Substitutions in a minibinder directed at a HicA family toxin

The target is a type II toxin-antitoxin system HicA family toxin: MRRHSSTGLGELRDVRPEEAIRAFIRAGGIMRAGKGSHVNIQMPNGQSVTLVRSRADVKIGLLKDMLKRAGISQEEFLRHLGRRR

The starting design is a 93-residue minibinder: RRRISRRAFDRFAELWNEIVEGNRRYAREFRRYARRALEAIAEEARRDPEGARVARLLRRMAAGRYSPAFVRRNMHRIQEYLVDFMTENDEEE

This is the structural model for those sequences.
Amino acid sequence: MRRHSSTGLGELRDVRPEEAIRAFIRAGGIMRAGKGSHVNIQMPNGQSVTLVRSRADVKIGLLKDMLKRAGISQEEFLRHLGRRR
Amino acid sequence: RRRISRRAFDRFAELWNEIVEGNRRYAREFRRYARRALEAIAEEARRDPEGARVARLLRRMAAGRYSPAFVRRNMHRIQEYLVDFMTENDEEE
């Protein structure tokens, strides 16, 4: 039995805003200033994602929406997070 | 070691946007932040080929030797390198 699960939801748990920001930049994003605690990152596909610098982890659902918007696969993003082997 | 505060990193990113748009009002501040970034990476850059490349780009920017197109072409490479020098805390520089 090989593990084929694409349940990578667990792999996206406990992602702090700063980690996500770094990962998006590594994926080709360019940080642009937002308002207040918001950080806007313009991705190579022309779309932008916005993160809030807070002490709370990024909600998994929100993170998945950002990846879809940015055109980044979960596997690629996990590599940029340093969570891929 | 030398670090870049989160506030300084964010301000530099904001200045990038202004410079890329050709807003000359922010040129002096942009050059100052380019110099700060250069100083923050200087030691590691002596031993890291990518750091050396980024340092050369920052040195040109700090000296005012750039165009909006030059900045646009190089901003990702520079931000990608600098992100590892950003502190977890918002400390004064």
């Amino acid at each position: 039995m090989r593990r084929h699960s694409s349940t990578g939801l667990g792999e996206l748990r406990d992602v702090r805003p700063e980690e996500a920001i770094r990962a998006f930049i590594r994926a080709g994003g360019i940080m642009r200033a937002g308002k207040g605690s918001h950080v806007n990152i313009q991705m190579p596909n022309g779309q932008s994602v916005t993160l809030v610098r807070s002490r709370a982890d990024v909600k998994i659902g929100l993170l998945k929406d950002m990846l879809k918007r940015a055109g980044i696969s979960q596997e690629e993003f996990l590599r940029h997070l340093g969570r891929r082997r | 070691r030398r670090r870049i505060s989160r506030r300084a990193f964010d301000r530099f990113a904001e200045l990038w946007n202004e410079i890329v748009e050709g807003n000359r009002r922010y040129a002096r501040e942009f050059r100052r932040y380019a110099r700060r970034a250069l100083e923050a990476i200087a030691e590691e850059a002596r031993r890291d080929p990518e750091g050396a490349r980024v340092a050369r780009l920052l040195r040109r920017m700090a000296a005012g030797r750039y165009s909006p197109a030059f900045v646009r072409r190089n901003m990702h490479r520079i931000q990608e390198y600098l992100v590892d020098f950003m502190t977890e805390n918002d400390e004064e520089e």

The site on the target comprises a helix bearing E18, R22, I25 and R26, a loop running from G28 to A33, and R53 in another loop. It offers hydrophobic side chains and exposed backbone among several arginines, and the binder meets it mainly with helices 1 and 4. All structures and binding outcomes here are computed, and none comes from measurement. Each variant is compared with the parent sequence, the best design up to that point.

R6E+T87D alters R6 in helix 1, which pairs with target E18 but lies near target R53, and a loop threonine with no steady target contact. Predicted binding is stronger, and both substitutions are kept. E6 forms a salt bridge with target R53 despite remaining near E18, which D87 only grazes. Pairing with R53 may be the better arrangement, although the two substitutions are not separated.

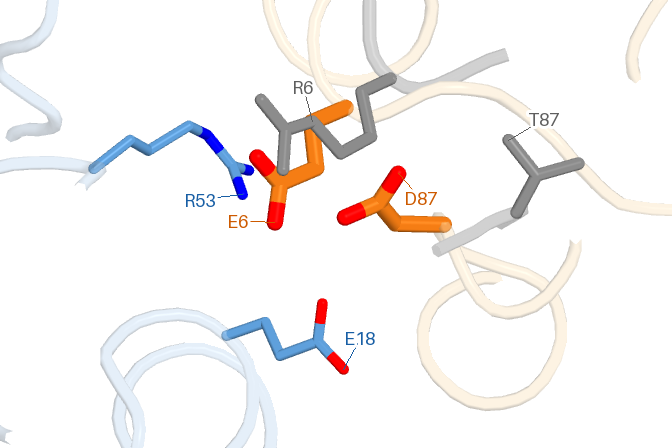
R6E+T87D beside target E18 and R53, with old side chains gray, new ones orange and target residues blue. Only one of the repeated predictions is pictured each time, with dashes for its possible hydrogen bonds; the description keeps to bonds found in a majority of the models.

R72E reverses a charge in helix 4 at a position without steady target contact. It is predicted to strengthen binding and joins the parent sequence. E72 gains no partner, so the benefit may reflect longer-range electrostatics with this arginine-rich site.

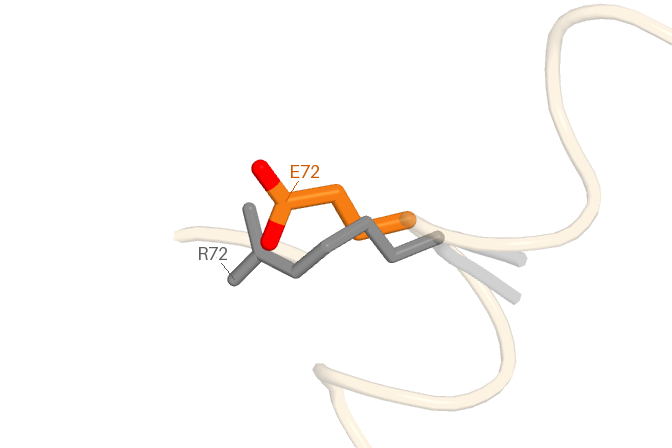
R72E, with no target residue near enough to draw.

E14K+Q79F replaces E14 in helix 1, which brushes target A33, and Q79 in helix 4, which rests on target M31 and hydrogen-bonds to its backbone. Predicted binding is much weaker, and the variant cannot be placed reliably on the target. Phenylalanine cannot supply that hydrogen bond, and the added positive charge may also hurt.

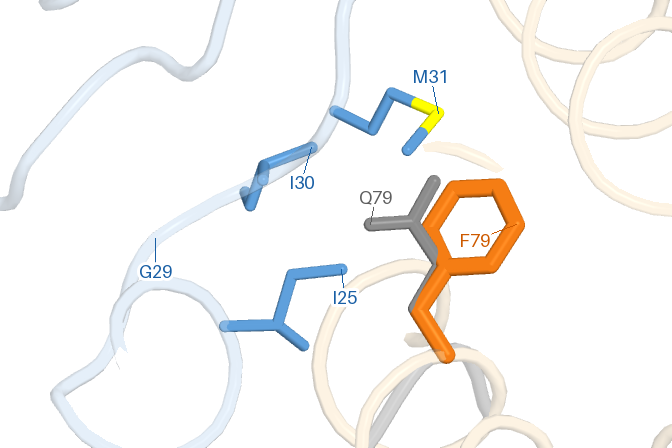
Q79F overlaid on the parent pose, with target I25, G29, I30 and M31.

In D10T+H76N, the original aspartate in helix 1 pairs with target R53, while the histidine in helix 4 bonds to the backbone of target I25 and lies against G28 and I30. The pair is predicted to weaken binding greatly. T10 only skims target M31 and R53, and N76, still touching target I30, bonds to the G29 backbone instead. Either the lost salt bridge or the relocated hydrogen bond could be responsible.

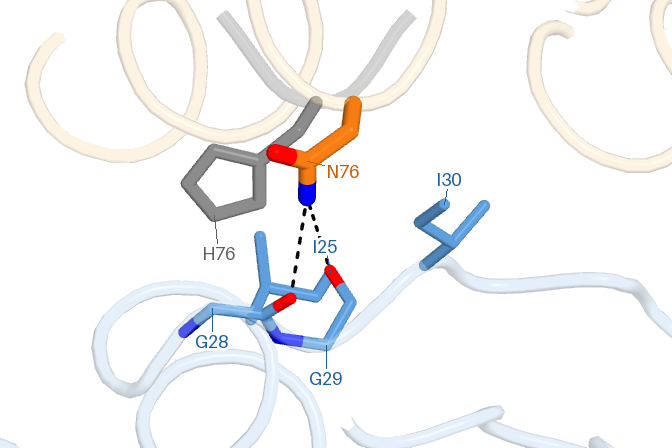
H76N with target I25, G28, G29 and I30.

W16V changes a helix 1 tryptophan that has no persistent target contact. Predicted binding is weaker. Valine makes none either, so the contacts offer no explanation, though a small, beta-branched residue may support the helix less well.

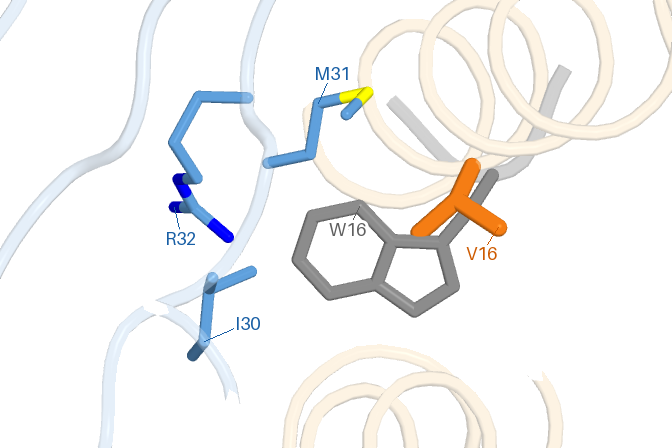
W16V near target I30, M31 and R32.

F9W+N89W replaces F9 in helix 1, seated against target I25 and M31, and a loop asparagine without a steady partner. Predicted binding is far weaker, and no dependable bound arrangement emerges. An indole may be too large for the hydrophobic patch, but the tryptophan in the loop could also contribute.

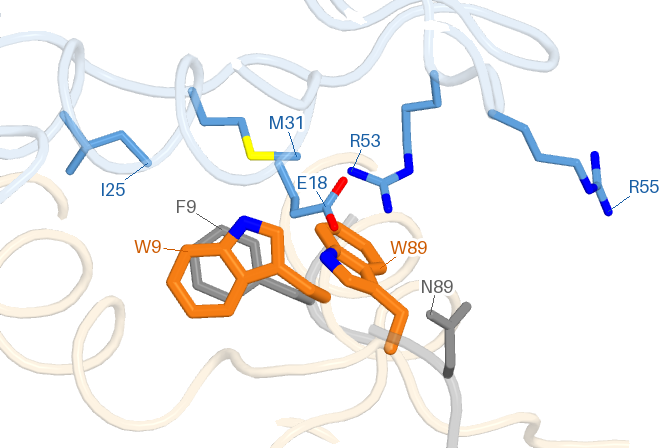
F9W+N89W with target E18, I25, M31, R53 and R55.

E88D shortens a loop glutamate that, in the parent sequence, sits near the like charge of target E18. The substitution is predicted to weaken binding. D88 nevertheless forms a salt bridge with target R22, so the contacts do not account for the result.

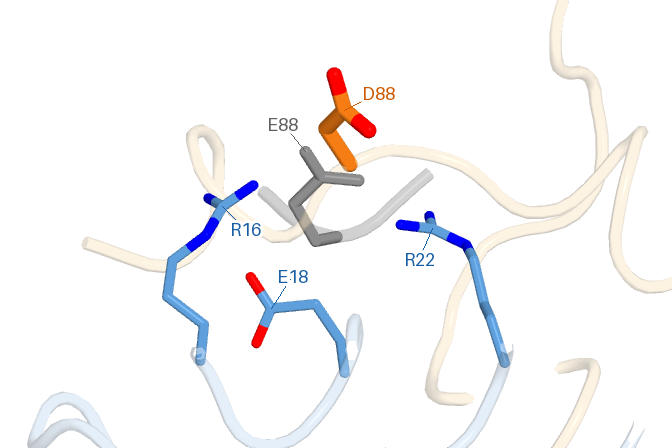
E88D with target R16, E18 and R22.

Q79M+E80Y changes neighbors in helix 4, the glutamine bonded to the target M31 backbone and a glutamate that lightly touches target I25 and R26. Predicted binding is much weaker, with no reliable placement of the binder. Methionine is close to glutamine in size but, like phenylalanine, lacks its amide. This suggests that the hydrogen bond matters, although Q79 is changed alone in neither variant.

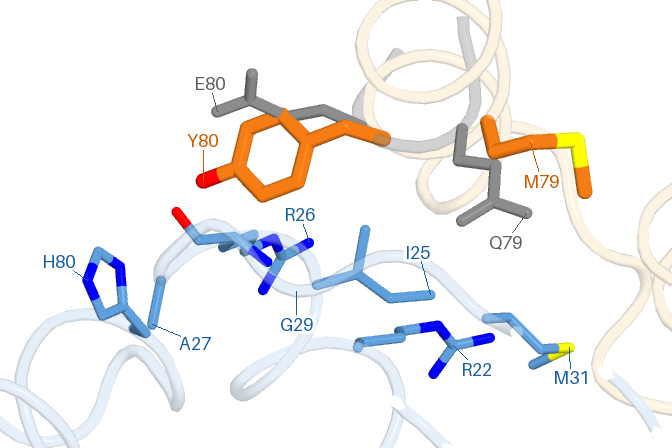
Q79M+E80Y overlaid on the parent pose, with target residues including I25, R26 and M31.

W16M returns to the helix 1 tryptophan that lacks steady target contact. Predicted binding is stronger, and M16 is carried forward. It has no steady contact itself, but the adjacent binder N17 gains a hydrogen bond to the target M31 backbone. Flexible and favorable to helices, methionine may let this segment settle in a way that tryptophan and valine do not.

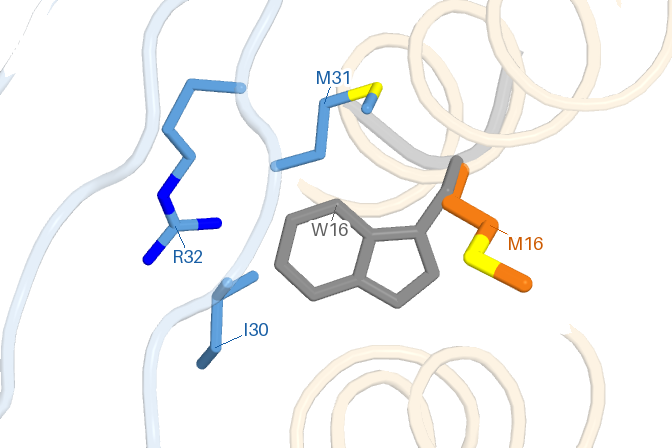
W16M near target I30, M31 and R32.

E80K+N89E replaces the glutamate that grazes target I25 and R26, together with the unengaged loop asparagine. The variant is predicted to strengthen binding and becomes the parent sequence. K80 lies against target R26, while E89 finds no steady partner. The hydrocarbon portion of lysine may pack well enough to offset the like charges, or E89 may add general attraction to the basic site.

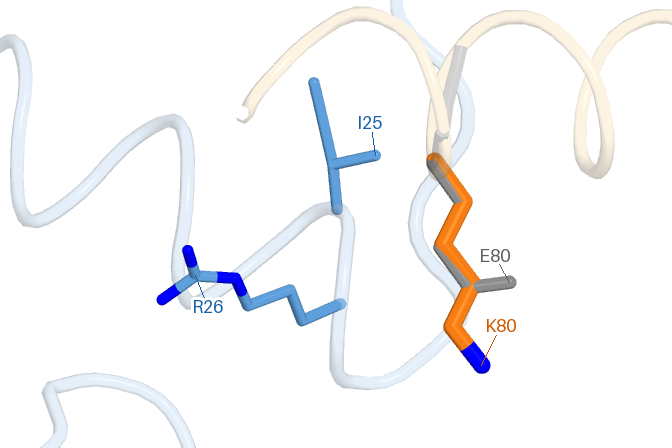
E80K with target I25 and R26.

E6R+V83Y changes the glutamate paired with target R53 and a helix 4 valine resting on target R22 and I25. Predicted binding is weaker. Y83 additionally reaches target I21, but R6 faces the like charge of target R53, and binder F9 and D10 lose their packing against target I25 and R53, respectively. These losses plausibly outweigh the added contact.

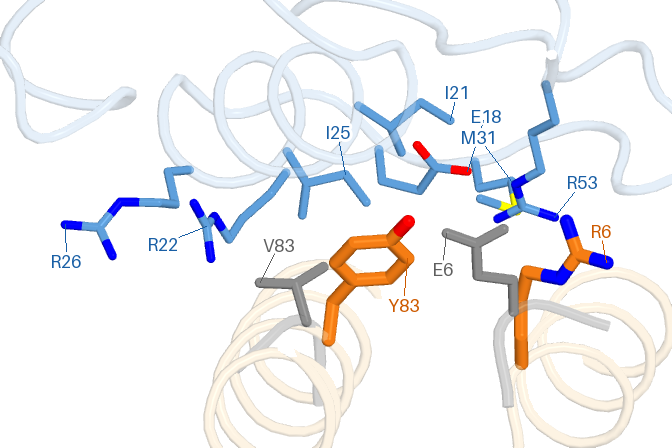
E6R+V83Y with target residues including E18, I21, R22, I25 and R53.

M86R+E89D alters two loop residues, a methionine in slight contact with target E18, R22 and R53 and a glutamate with no steady partner. It is predicted to weaken binding substantially. R86 presses against target R22, while D89 stays unengaged. Repulsion between the arginines is a likely cause, though it is not isolated.

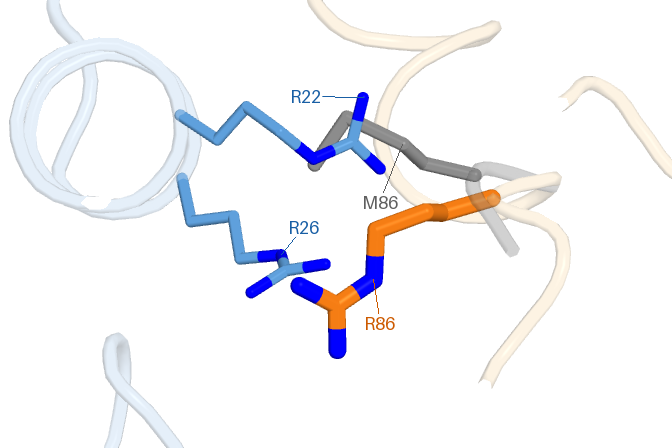
M86R with target R22 and R26, the parent binder overlaid on the variant's pose.

E6R+V83I again replaces the partner of target R53 and the valine against target R22 and I25. The variant's predicted binding is weaker. I83 preserves the valine's contacts and R6 pairs with target E18, but R6 also lies close to target R53, against which binder D10 no longer packs. The bridge to E18 seems a poor exchange for the one to R53.

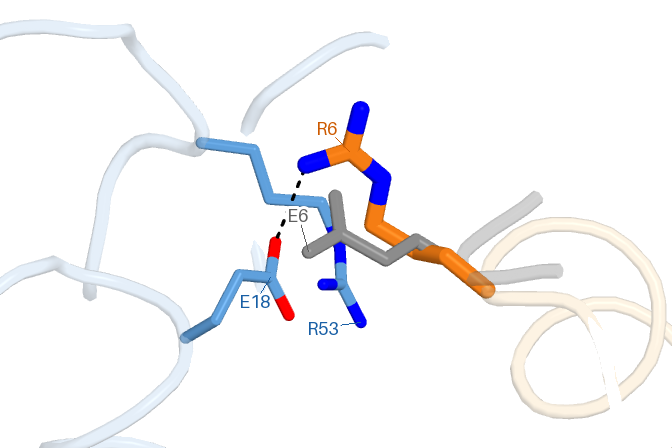
E6R with target E18 and R53.

E6R+F9Y combines the same charge reversal with a change to the phenylalanine on target I25 and M31. This pair is also predicted to weaken binding. Y9 keeps both contacts, and R6 again pairs with target E18 beside R53. Binder H76 loses its bond to the target I25 backbone, and K80 its packing against target R26. E6R is common to three variants with weaker predicted binding, which implicates it without clearing its partners.

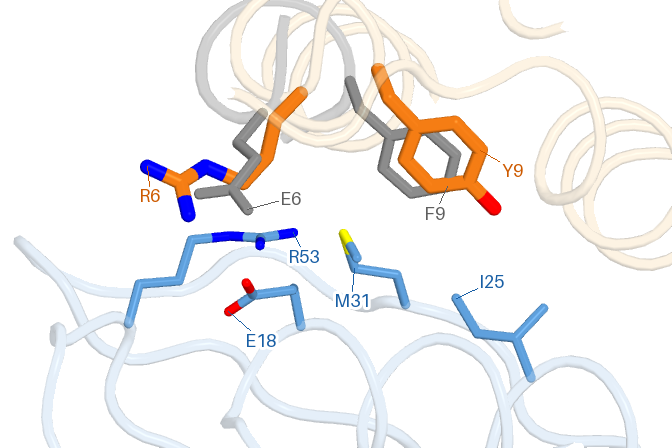
E6R+F9Y with target E18, I25, M31 and R53.

K80E+D90E replaces the lysine lying against target R26 and a loop aspartate without steady contact. Predicted binding is far weaker. The binder shifts on the target, leaving E80 grazing target G29, I30 and M31, with E90 unengaged. K80 may help hold the pose, but earlier parent sequences accommodate E80, so the surrounding sequence probably matters too.

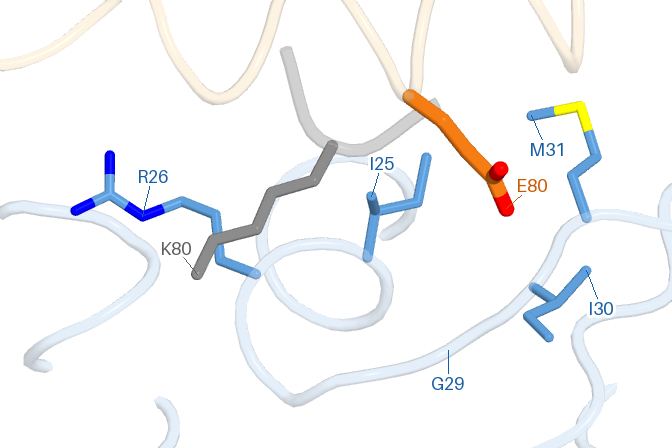
K80E with target I25, R26, G29, I30 and M31.

D90N neutralizes that same loop aspartate, which has no regular partner on the target. Predicted binding is essentially unchanged, and the parent sequence is retained. N90 also makes no steady contact, suggesting that this charge contributes little.

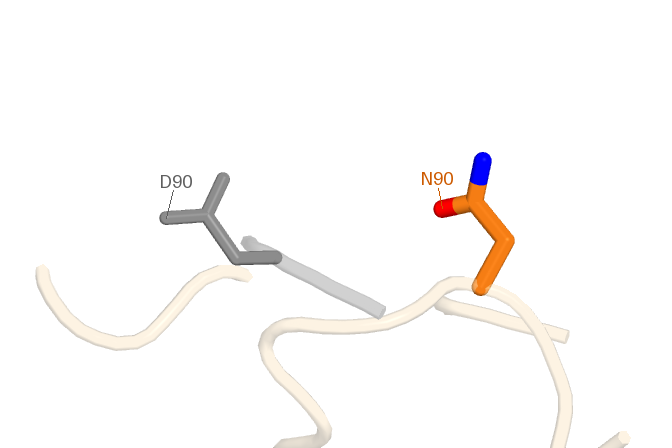
D90N, the parent binder overlaid on the variant's pose, with no target residue near enough to draw.

N17M replaces the helix 1 asparagine that hydrogen-bonds to target R32 and the target M31 backbone. It is predicted to weaken binding sharply. M17 lies against target R32 and A33 but makes neither bond, and binder H76 loses its bond to the target I25 backbone. Nonpolar contact apparently cannot replace these directional interactions.

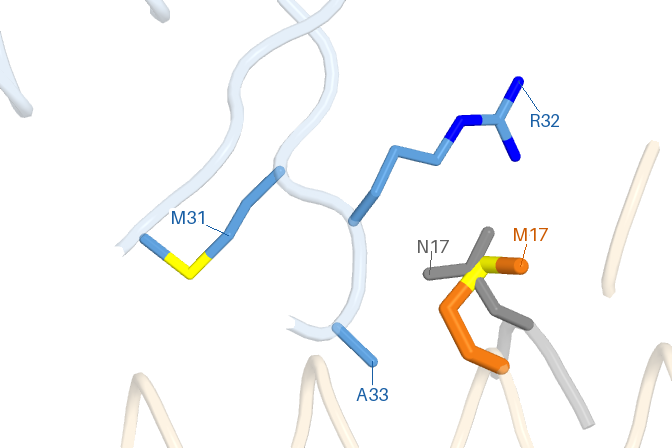
N17M with target M31, R32 and A33.

The best design carries R6E+W16M+R72E+E80K+T87D+N89E. Its predicted binding is much stronger than that of the starting design, and its interface is modelled with confidence. Its sequence is: RRRISERAFDRFAELMNEIVEGNRRYAREFRRYARRALEAIAEEARRDPEGARVARLLRRMAAGRYSPAFVERNMHRIQKYLVDFMDEEDEEE

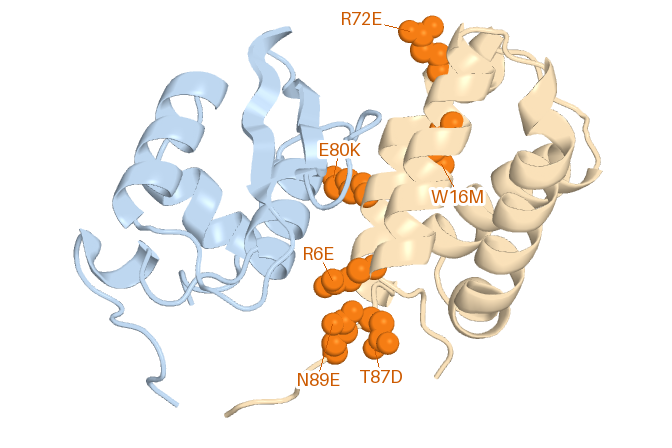
The final complex, with the target pale blue, the binder pale orange and the substituted side chains as orange spheres.

The predictions favor a binder that hydrogen-bonds to the target's exposed backbone, with N17 and Q79 reaching target M31 and H76 reaching target I25. Around these bonds, hydrophobic binder residues F9, A13, M75 and V83 cover target I25, I30 and M31. Acidic side chains meet the target's arginines: E6 and D10 pair with R53, D84 with R26, and E88 with R16. The preferred background also has lysine at binder position 80 and, away from direct contact, methionine at 16 and glutamate at 72.

The predictions disfavor nonpolar replacements for the amides at 17 and 79, valine at 16 and a shortened acid at 88. Paired substitutions also argue, less conclusively, against arginine at 6 or 86, larger side chains at 9 or 83, and disturbing binder D10, H76 or K80.